Computed effects of point mutations in a nanobody against a RelE/ParE family toxin

The target was a type II toxin-antitoxin system RelE/ParE family toxin from Inquilinus.

Target sequence: MPPAQQNLAEIVGYIATDNSVAVAYEVHGEITGQVDHLRDNPYLGRLGRIRGTRELVINRTPYIAAYRIVGDVVQVIRVQHGAQRWPRRF

Starting nanobody (VHH), numbered sequentially along the chain: QVQLQESGGGLVQPGGSLRLSCAASGSIKSIKDGGWYRQAPGKQRELVAAIFEGGLTLYADSVKGRFTISRDNAKNTVYLQMNSLKPEDTAVYYCTANFTSTTKLYWGQGTQVTVSS

In silico complex, binder last:
Amino acid sequence: MPPAQQNLAEIVGYIATDNSVAVAYEVHGEITGQVDHLRDNPYLGRLGRIRGTRELVINRTPYIAAYRIVGDVVQVIRVQHGAQRWPRRF
Amino acid sequence: QVQLQESGGGLVQPGGSLRLSCAASGSIKSIKDGGWYRQAPGKQRELVAAIFEGGLTLYADSVKGRFTISRDNAKNTVYLQMNSLKPEDTAVYYCTANFTSTTKLYWGQGTQVTVSS
Repeated sequence: MPPAQQNLAEIVGYIATDNSVAVAYEVHGEITGQVDHLRDNPYLGRLGRIRGTRELVINRTPYIAAYRIVGDVVQVIRVQHGAQRWPRRF
Repeated sequence: QVQLQESGGGLVQPGGSLRLSCAASGSIKSIKDGGWYRQAPGKQRELVAAIFEGGLTLYADSVKGRFTISRDNAKNTVYLQMNSLKPEDTAVYYCTANFTSTTKLYWGQGTQVTVSS
């Protein structure tokens, strides 16, 4: 499983256990929908904390998607809570 | 008016299998996300499994490796394959879903699953 997909599974699993599945469905939709916008607008995110990456703040959630642009392809590296400690490199 | 109809419940011996189905009745809308909850007498309702738009799944720890959630978009139906059933799986199982045109969570009426020797 790709790392970003694993991050998403962990996030929605935590929410479904701690809150309700309705909230998990909403957060999943926000993350996947907003990340999908990068396909047509790859520079939408800000310059990332890690060199060579960009960050998309996921509106209405506390999450951030880290990604990179390789040629014409957007590679989502990680989805992570904005308050969590970021690695020095991916 | 949209309703979710569960089917496939019943009485089964320990170690047996059942397949639950959840179909939207009277619906012209696609299921976006689906799930299954269960409630045993005297216990709180608990999440069993969920399937998200795009195919991501999650399971309660107590059912991992034994239960599989899936969907058939053409039939607008969510399934729960339950294998290696145990007496502690005895409960009323409720289907849940939301639809592409609404954020409202819908619930089925429930189907009884009884695992008894």

Every structure and outcome described here was predicted by computation, and none was measured.

1. Leu56Val, in CDR2 of the binder, ranked worse than the starting design, which remained the parent. Leu56 had rested against target Leu8 and Ala9, whereas the variant could not be placed on the target with confidence. Valine is shorter and branches nearer the backbone, so it may have lacked the reach to cover this nonpolar patch.

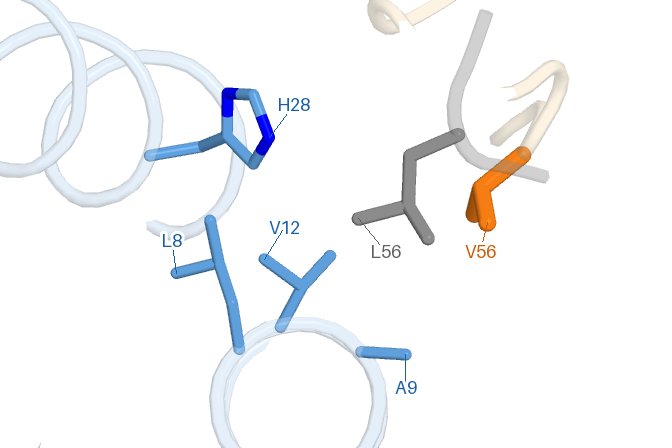
Leu56Val is shown with the old side chain in gray, the new one in orange, and target Leu8, Ala9, Val12 and His28 in blue. Only one of the repeated predictions is pictured each time, with dashes for its possible hydrogen bonds; the text counts only contacts that most of the models share.

2. The CDR2 mutation Ala50Gly was computed to be unfavorable. Ala50 had only grazed target Val21 and Tyr25, yet no reliable binding mode emerged without its methyl group. Such light contacts do not readily explain the result, although glycine may have loosened the local backbone.

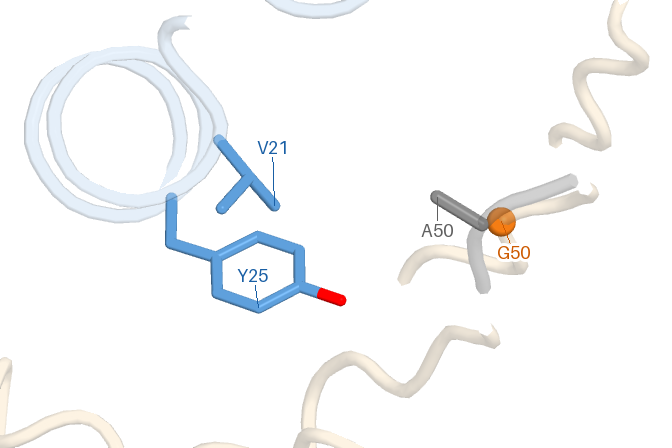
Ala50Gly is shown with target Val21 and Tyr25.

3. Asp33Leu, in CDR1, ranked far worse than the parent. Asp33 had lain against target Tyr25, and the leucine variant had no well-defined position on the target. Although leucine often packs well with aromatic rings, this site may need a compact, polar side chain.

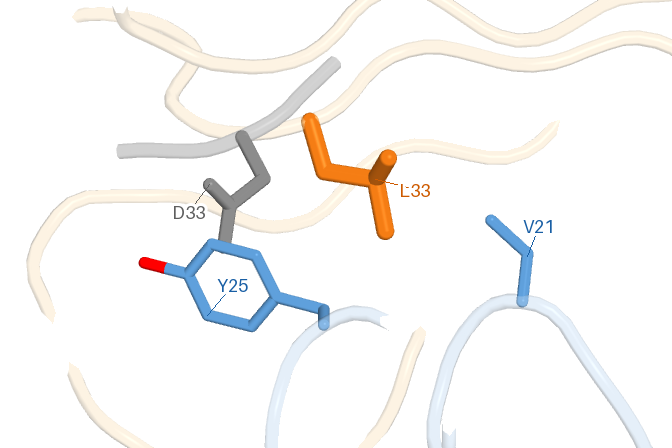
Asp33Leu is shown beside target Val21 and Tyr25.

4. In CDR2, Phe52Tyr was computed to be strongly unfavorable. Phe52 had sat among target Val12, Ala24, Tyr25 and His28, and no dependable complex was predicted with tyrosine. The added hydroxyl probably found too little room, or no hydrogen-bond partner, in this largely nonpolar site.

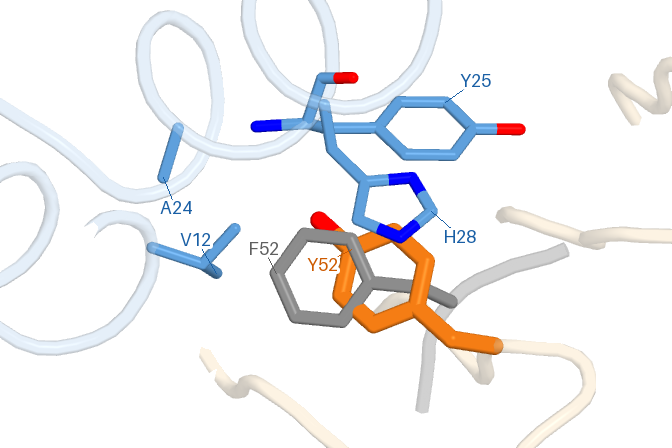
Phe52Tyr is shown among target Val12, Ala24, Tyr25 and His28.

5. The CDR1 variant Asp33Tyr ranked far worse. The packing of Asp33 against target Tyr25 gave way to an uncertain placement of the whole binder. Taken with the leucine result, this suggested that position 33 tolerated extra bulk poorly, whether aliphatic or aromatic.

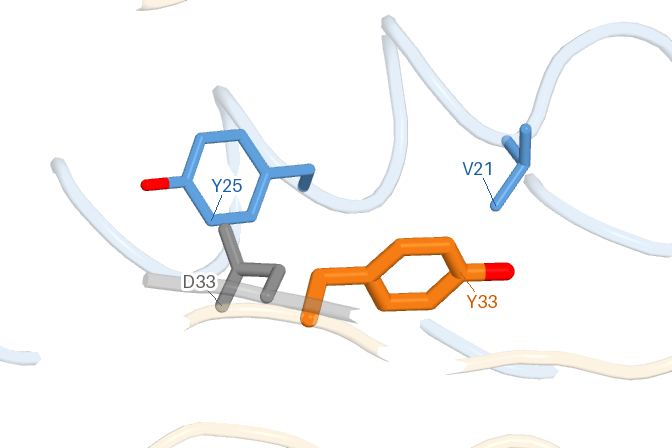
Asp33Tyr is drawn with target Val21 and Tyr25.

6. Asp33Ser, at the same position, ranked worse than the parent. Serine still touched target Tyr25, but the binder shifted. Binder Lys32 gained a salt bridge to target Asp36, while binder Leu47 and Ala50 settled against target Ala22 and Tyr25, respectively. In exchange, binder Gly34 lost its backbone hydrogen bond to Tyr25, and framework Tyr37 lost both its packing against target Val21 and its hydrogen bond to that residue's backbone. A small polar replacement thus seemed less disruptive than a bulky one, without matching aspartate.

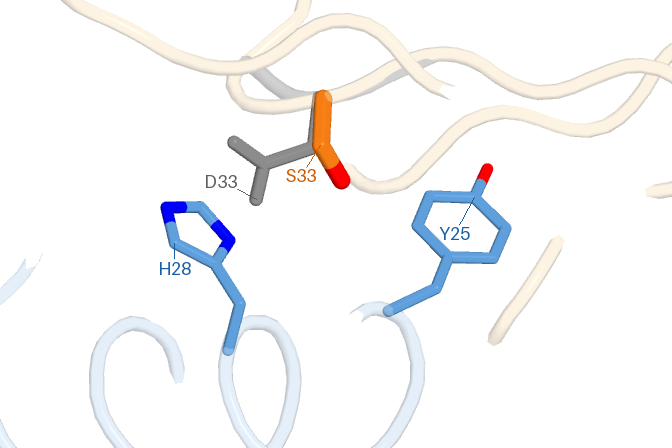
Asp33Ser is shown with target Tyr25 and His28, with the old binder superimposed on the new pose.

7. Phe52Ser was computed to be highly unfavorable. The CDR2 ring that had contacted target Val12, Ala24, Tyr25 and His28 was removed, and no convincing binding mode remained. Serine was presumably too small and polar to fill the space between these helical residues.

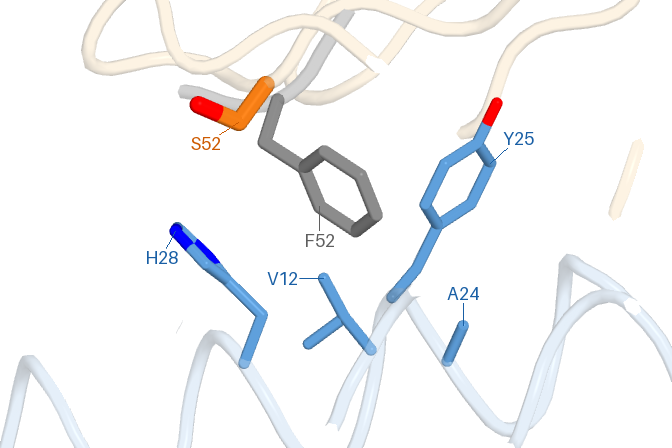
Phe52Ser is shown with target Val12, Ala24, Tyr25 and His28, with the variant superimposed on the parent's pose.

8. Asn98Arg, in CDR3, ranked better and became the new parent. Asn98 had leaned on target Tyr25, whereas arginine hydrogen-bonded to the Tyr25 backbone and lay over target Gly29. The binder also moved, bringing its Lys32 against target Thr32 and into a salt bridge with target Asp36. Framework Tyr37 traded its packing and hydrogen bond at target Val21 for packing against Tyr25, and binder Gly34 lost its backbone hydrogen bond to Tyr25. A long, positive side chain plausibly suited this stretch of target helix, where Gly29 leaves the backbone exposed near Glu26 and Glu30. The benefit of its own contacts could not be separated from that of the shift.

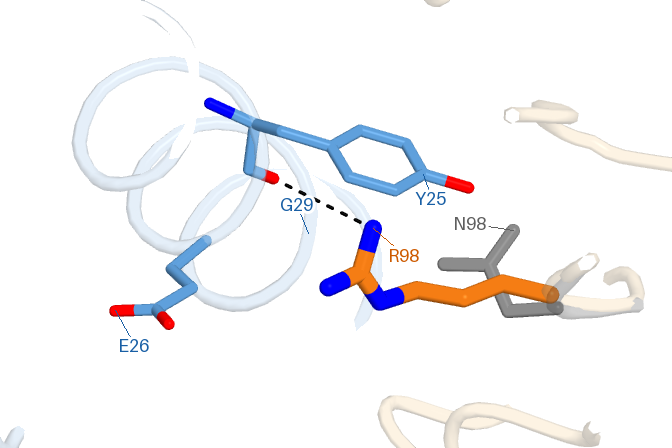
Asn98Arg is shown with target Tyr25, Glu26 and Gly29, with the old binder superimposed on the new pose.

9. The CDR3 mutation Ser101Lys ranked about level with the Arg98 parent and was not retained. Lysine preserved the backbone hydrogen bond that Ser101 had made to target Asp36 and added a salt bridge to target Asp40. Charge pairs exposed to water often yield little net gain, which may have been the case here.

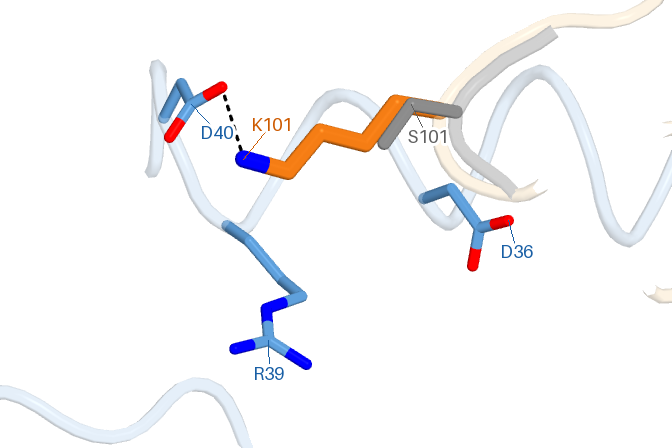
Ser101Lys is shown near target Asp36, Arg39 and Asp40.

10. With Phe52Lys in CDR2, the design ranked far worse. In the current parent, Phe52 had contacted target Val12, Tyr25 and His28, while the variant could not be reliably positioned. The cost of burying a charge among these residues probably outweighed any packing offered by the lysine's aliphatic stem.

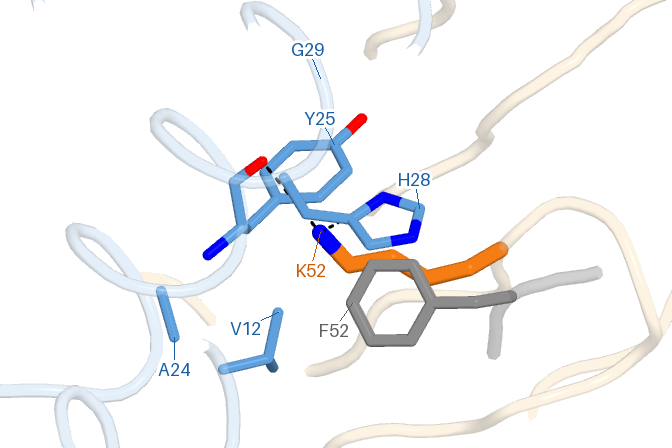
Phe52Lys is shown with target Val12, Ala24, Tyr25, His28 and Gly29.

11. Leu105Ile, in CDR3, was computed to be unfavorable. Leu105 had pressed against target Tyr25, but isoleucine made no consistent contact with the target. Binder Asp33 also lost its packing against Tyr25, binder Gly35 its backbone hydrogen bond to that residue, and binder Lys32 its packing against target Thr32. Because leucine and isoleucine are isomers, the result suggested that packing around Tyr25 depended on side-chain shape as well as hydrophobicity.

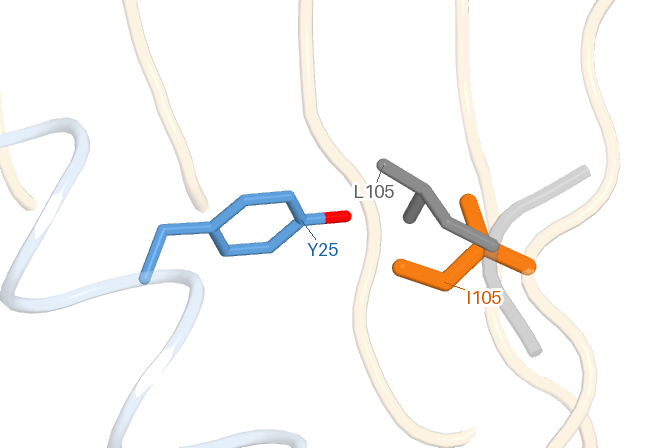
Leu105Ile is shown beside target Tyr25.

12. Ser101Arg left the ranking essentially unchanged, and the parent kept its CDR3 serine. Like lysine, arginine maintained the backbone hydrogen bond to target Asp36 and formed a salt bridge with target Asp40, but it also came near the positive charge of target Arg39. Repulsion may have offset some attraction, though the lysine variant implied that the salt bridge was worth little in any case.

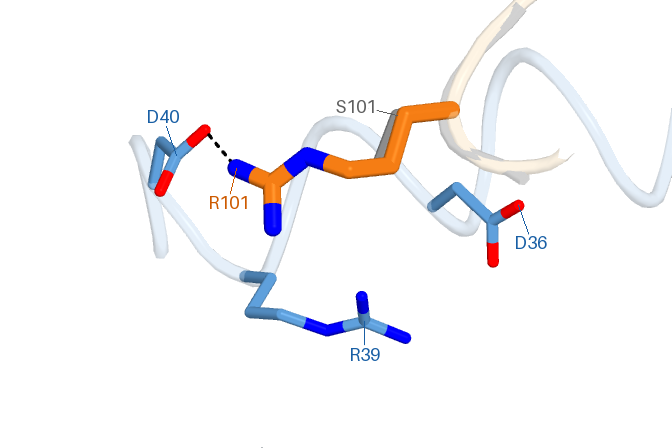
Ser101Arg is drawn with target Asp36, Arg39 and Asp40.

13. The CDR2 mutation Leu56Tyr was computed to be neutral and was not carried forward. Tyrosine kept the contacts of Leu56 with target Ala9 and Val12 and extended to Gly13, while binder Asp33 gained packing against target His28. Considered alongside valine in the earlier parent, this suggested that position 56 needed sufficient reach but gained little from further size.

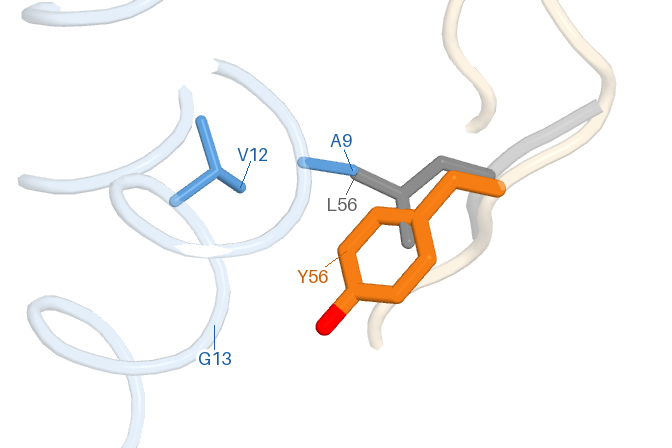
Leu56Tyr is shown against target Ala9, Val12 and Gly13.

14. Arg98Glu, a charge reversal in CDR3, ranked worse than the parent. Glutamate still covered target Gly29, but the hydrogen bond to the backbone of target Tyr25 disappeared. A carboxylate cannot donate a hydrogen bond to a backbone carbonyl, and its charge was probably a poor match for target Glu26 and Glu30.

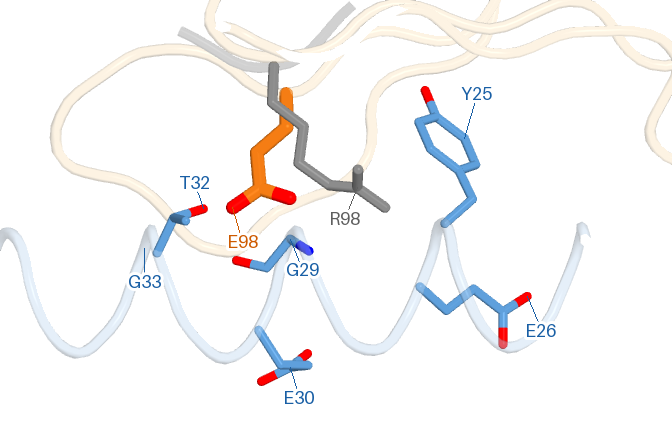
Arg98Glu is shown with target Tyr25, Glu26, Gly29, Glu30, Thr32 and Gly33.

15. Tyr59Trp, in CDR2, made no appreciable difference to the ranking and was not adopted. Both aromatic residues merely brushed target Val21. Neighboring binder Leu58 gained packing against target Ala24 and Tyr25, while binder Phe52 lost its contact with target Val12. These changes may have balanced, with position 59 itself too peripheral to contribute much.

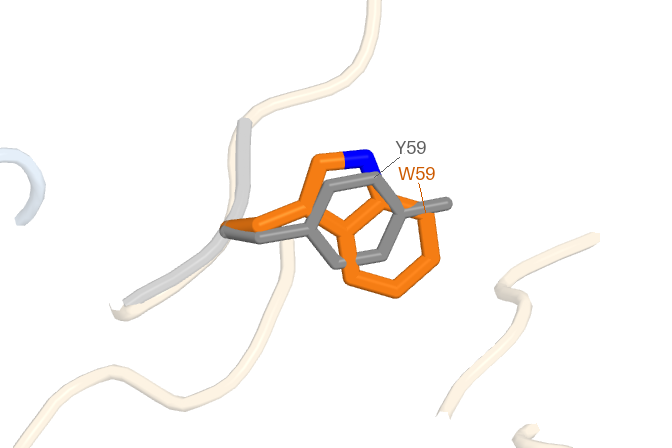
Tyr59Trp is shown with no target residue near enough to be drawn.

16. The CDR2 variant Phe52Trp ranked far worse. Where phenylalanine had fitted against target Val12, Tyr25 and His28, tryptophan gave no trustworthy arrangement of the two proteins. The indole was probably too large, in keeping with the poor tolerance for even the added hydroxyl of tyrosine.

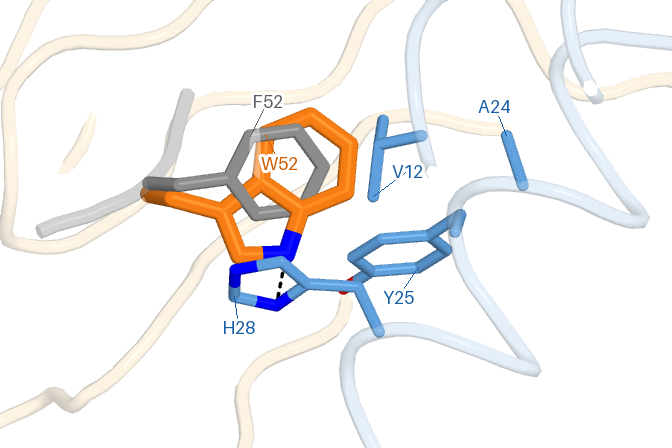
Phe52Trp is shown among target Val12, Ala24, Tyr25 and His28.

17. Phe52Leu was computed to be favorable and joined Asn98Arg in the parent. Leucine retained the contacts of phenylalanine with target Val12, Tyr25 and His28, and binder Leu58 gained packing against target Ala24 and Tyr25. The site therefore did not appear to require an aromatic ring. A somewhat smaller hydrophobic residue may have filled it while letting the rest of CDR2 settle closer to the helix.

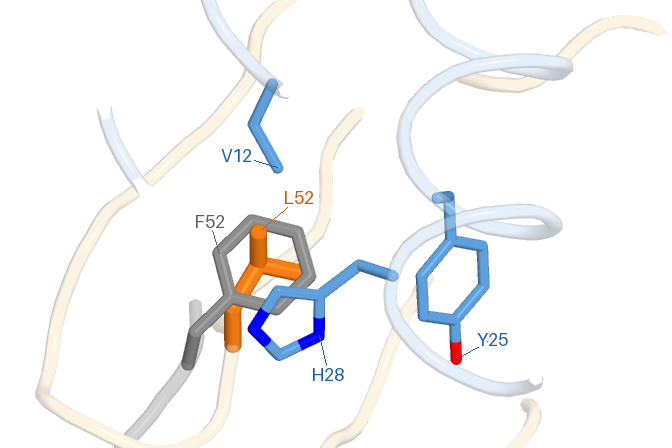
Phe52Leu is shown among target Val12, Tyr25 and His28.

18. Lys32Tyr, in CDR1, ranked worse than the doubly mutated parent. Lys32 had both hydrogen-bonded to and packed against target Thr32, and tyrosine kept only the packing. Loss of the hydrogen bond was a likely cause, perhaps together with removal of a positive charge near target Asp36.

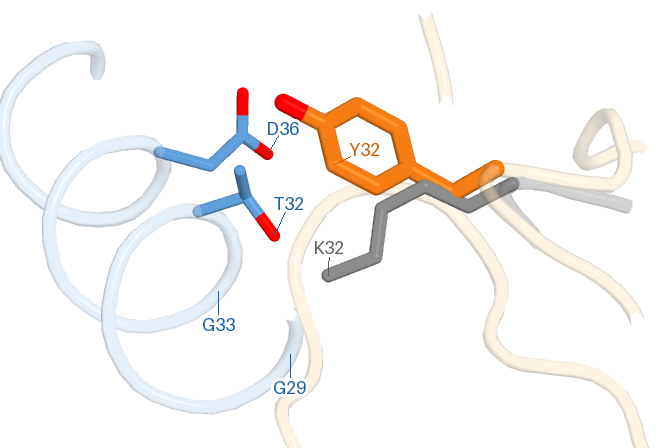
Lys32Tyr is shown with target Gly29, Thr32, Gly33 and Asp36.

19. The CDR2 mutation Glu53Ser ranked about the same as the parent and was not kept. Glu53 had placed its negative charge near target Asp36, whereas serine removed that pairing and hydrogen-bonded to target His28. Both changes would ordinarily be expected to help, so the contacts did not account for the neutral outcome.

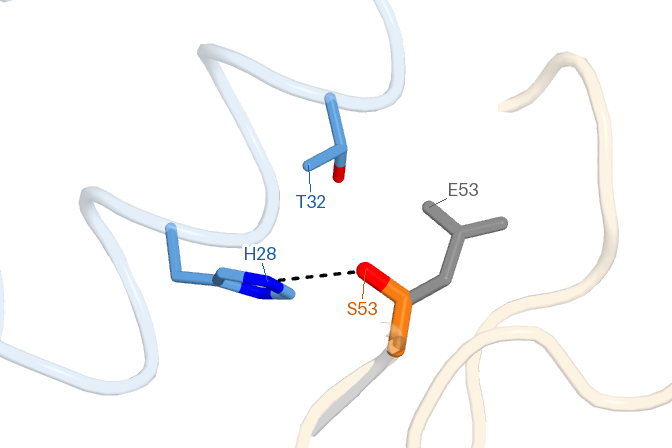
Glu53Ser is shown beside target His28 and Thr32.

The best design overall was variant 17, which carried Asn98Arg and Phe52Leu. It ranked far better than the starting nanobody, and its interface was predicted with moderate confidence.

Final sequence: QVQLQESGGGLVQPGGSLRLSCAASGSIKSIKDGGWYRQAPGKQRELVAAILEGGLTLYADSVKGRFTISRDNAKNTVYLQMNSLKPEDTAVYYCTARFTSTTKLYWGQGTQVTVSS

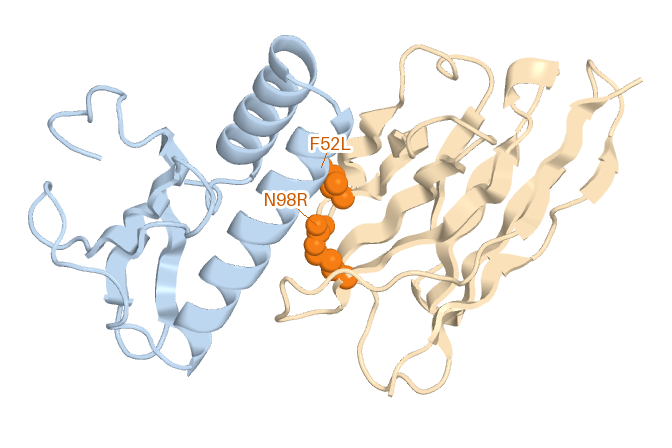
The final complex is shown with the target in pale blue, the binder in pale orange, and the mutated side chains Leu52 and Arg98 as orange spheres.

Taken together, the predictions favored a binder that enclosed target Tyr25 and covered the nonpolar helical surface beside it. In the final model, binder Asp33, Thr96 and the backbone of Gly35 hydrogen-bonded to Tyr25, while Asp33, Ala50, Leu52, Leu58, Leu105 and the framework residues Tyr37 and Leu47 packed around it. Binder Leu47, Leu52, Leu56 and Leu58 together also covered target Ala9, Val12, Val21, Ala22 and Ala24.

At binder position 52, the predictions favored a medium-sized hydrophobic residue, with leucine ahead of phenylalanine. At position 98, they preferred a long, positive arginine lying over target Gly29, although its hydrogen bond to the target backbone was not seen in the final model. They also supported keeping a compact aspartate at 33, a hydrogen-bonding lysine at 32, alanine at 50, leucine at 105, and at least the reach of leucine at 56.

Added salt bridges from binder position 101, a larger ring at 59 and removal of the charge at 53 brought no computed gain. The predictions disfavored glycine at 50, serine at 33, tyrosine at 32, glutamate at 98 and the beta-branched replacements tried at 56 and 105. They weighed most heavily against bulky residues at 33 and against polar, charged or oversized residues at 52.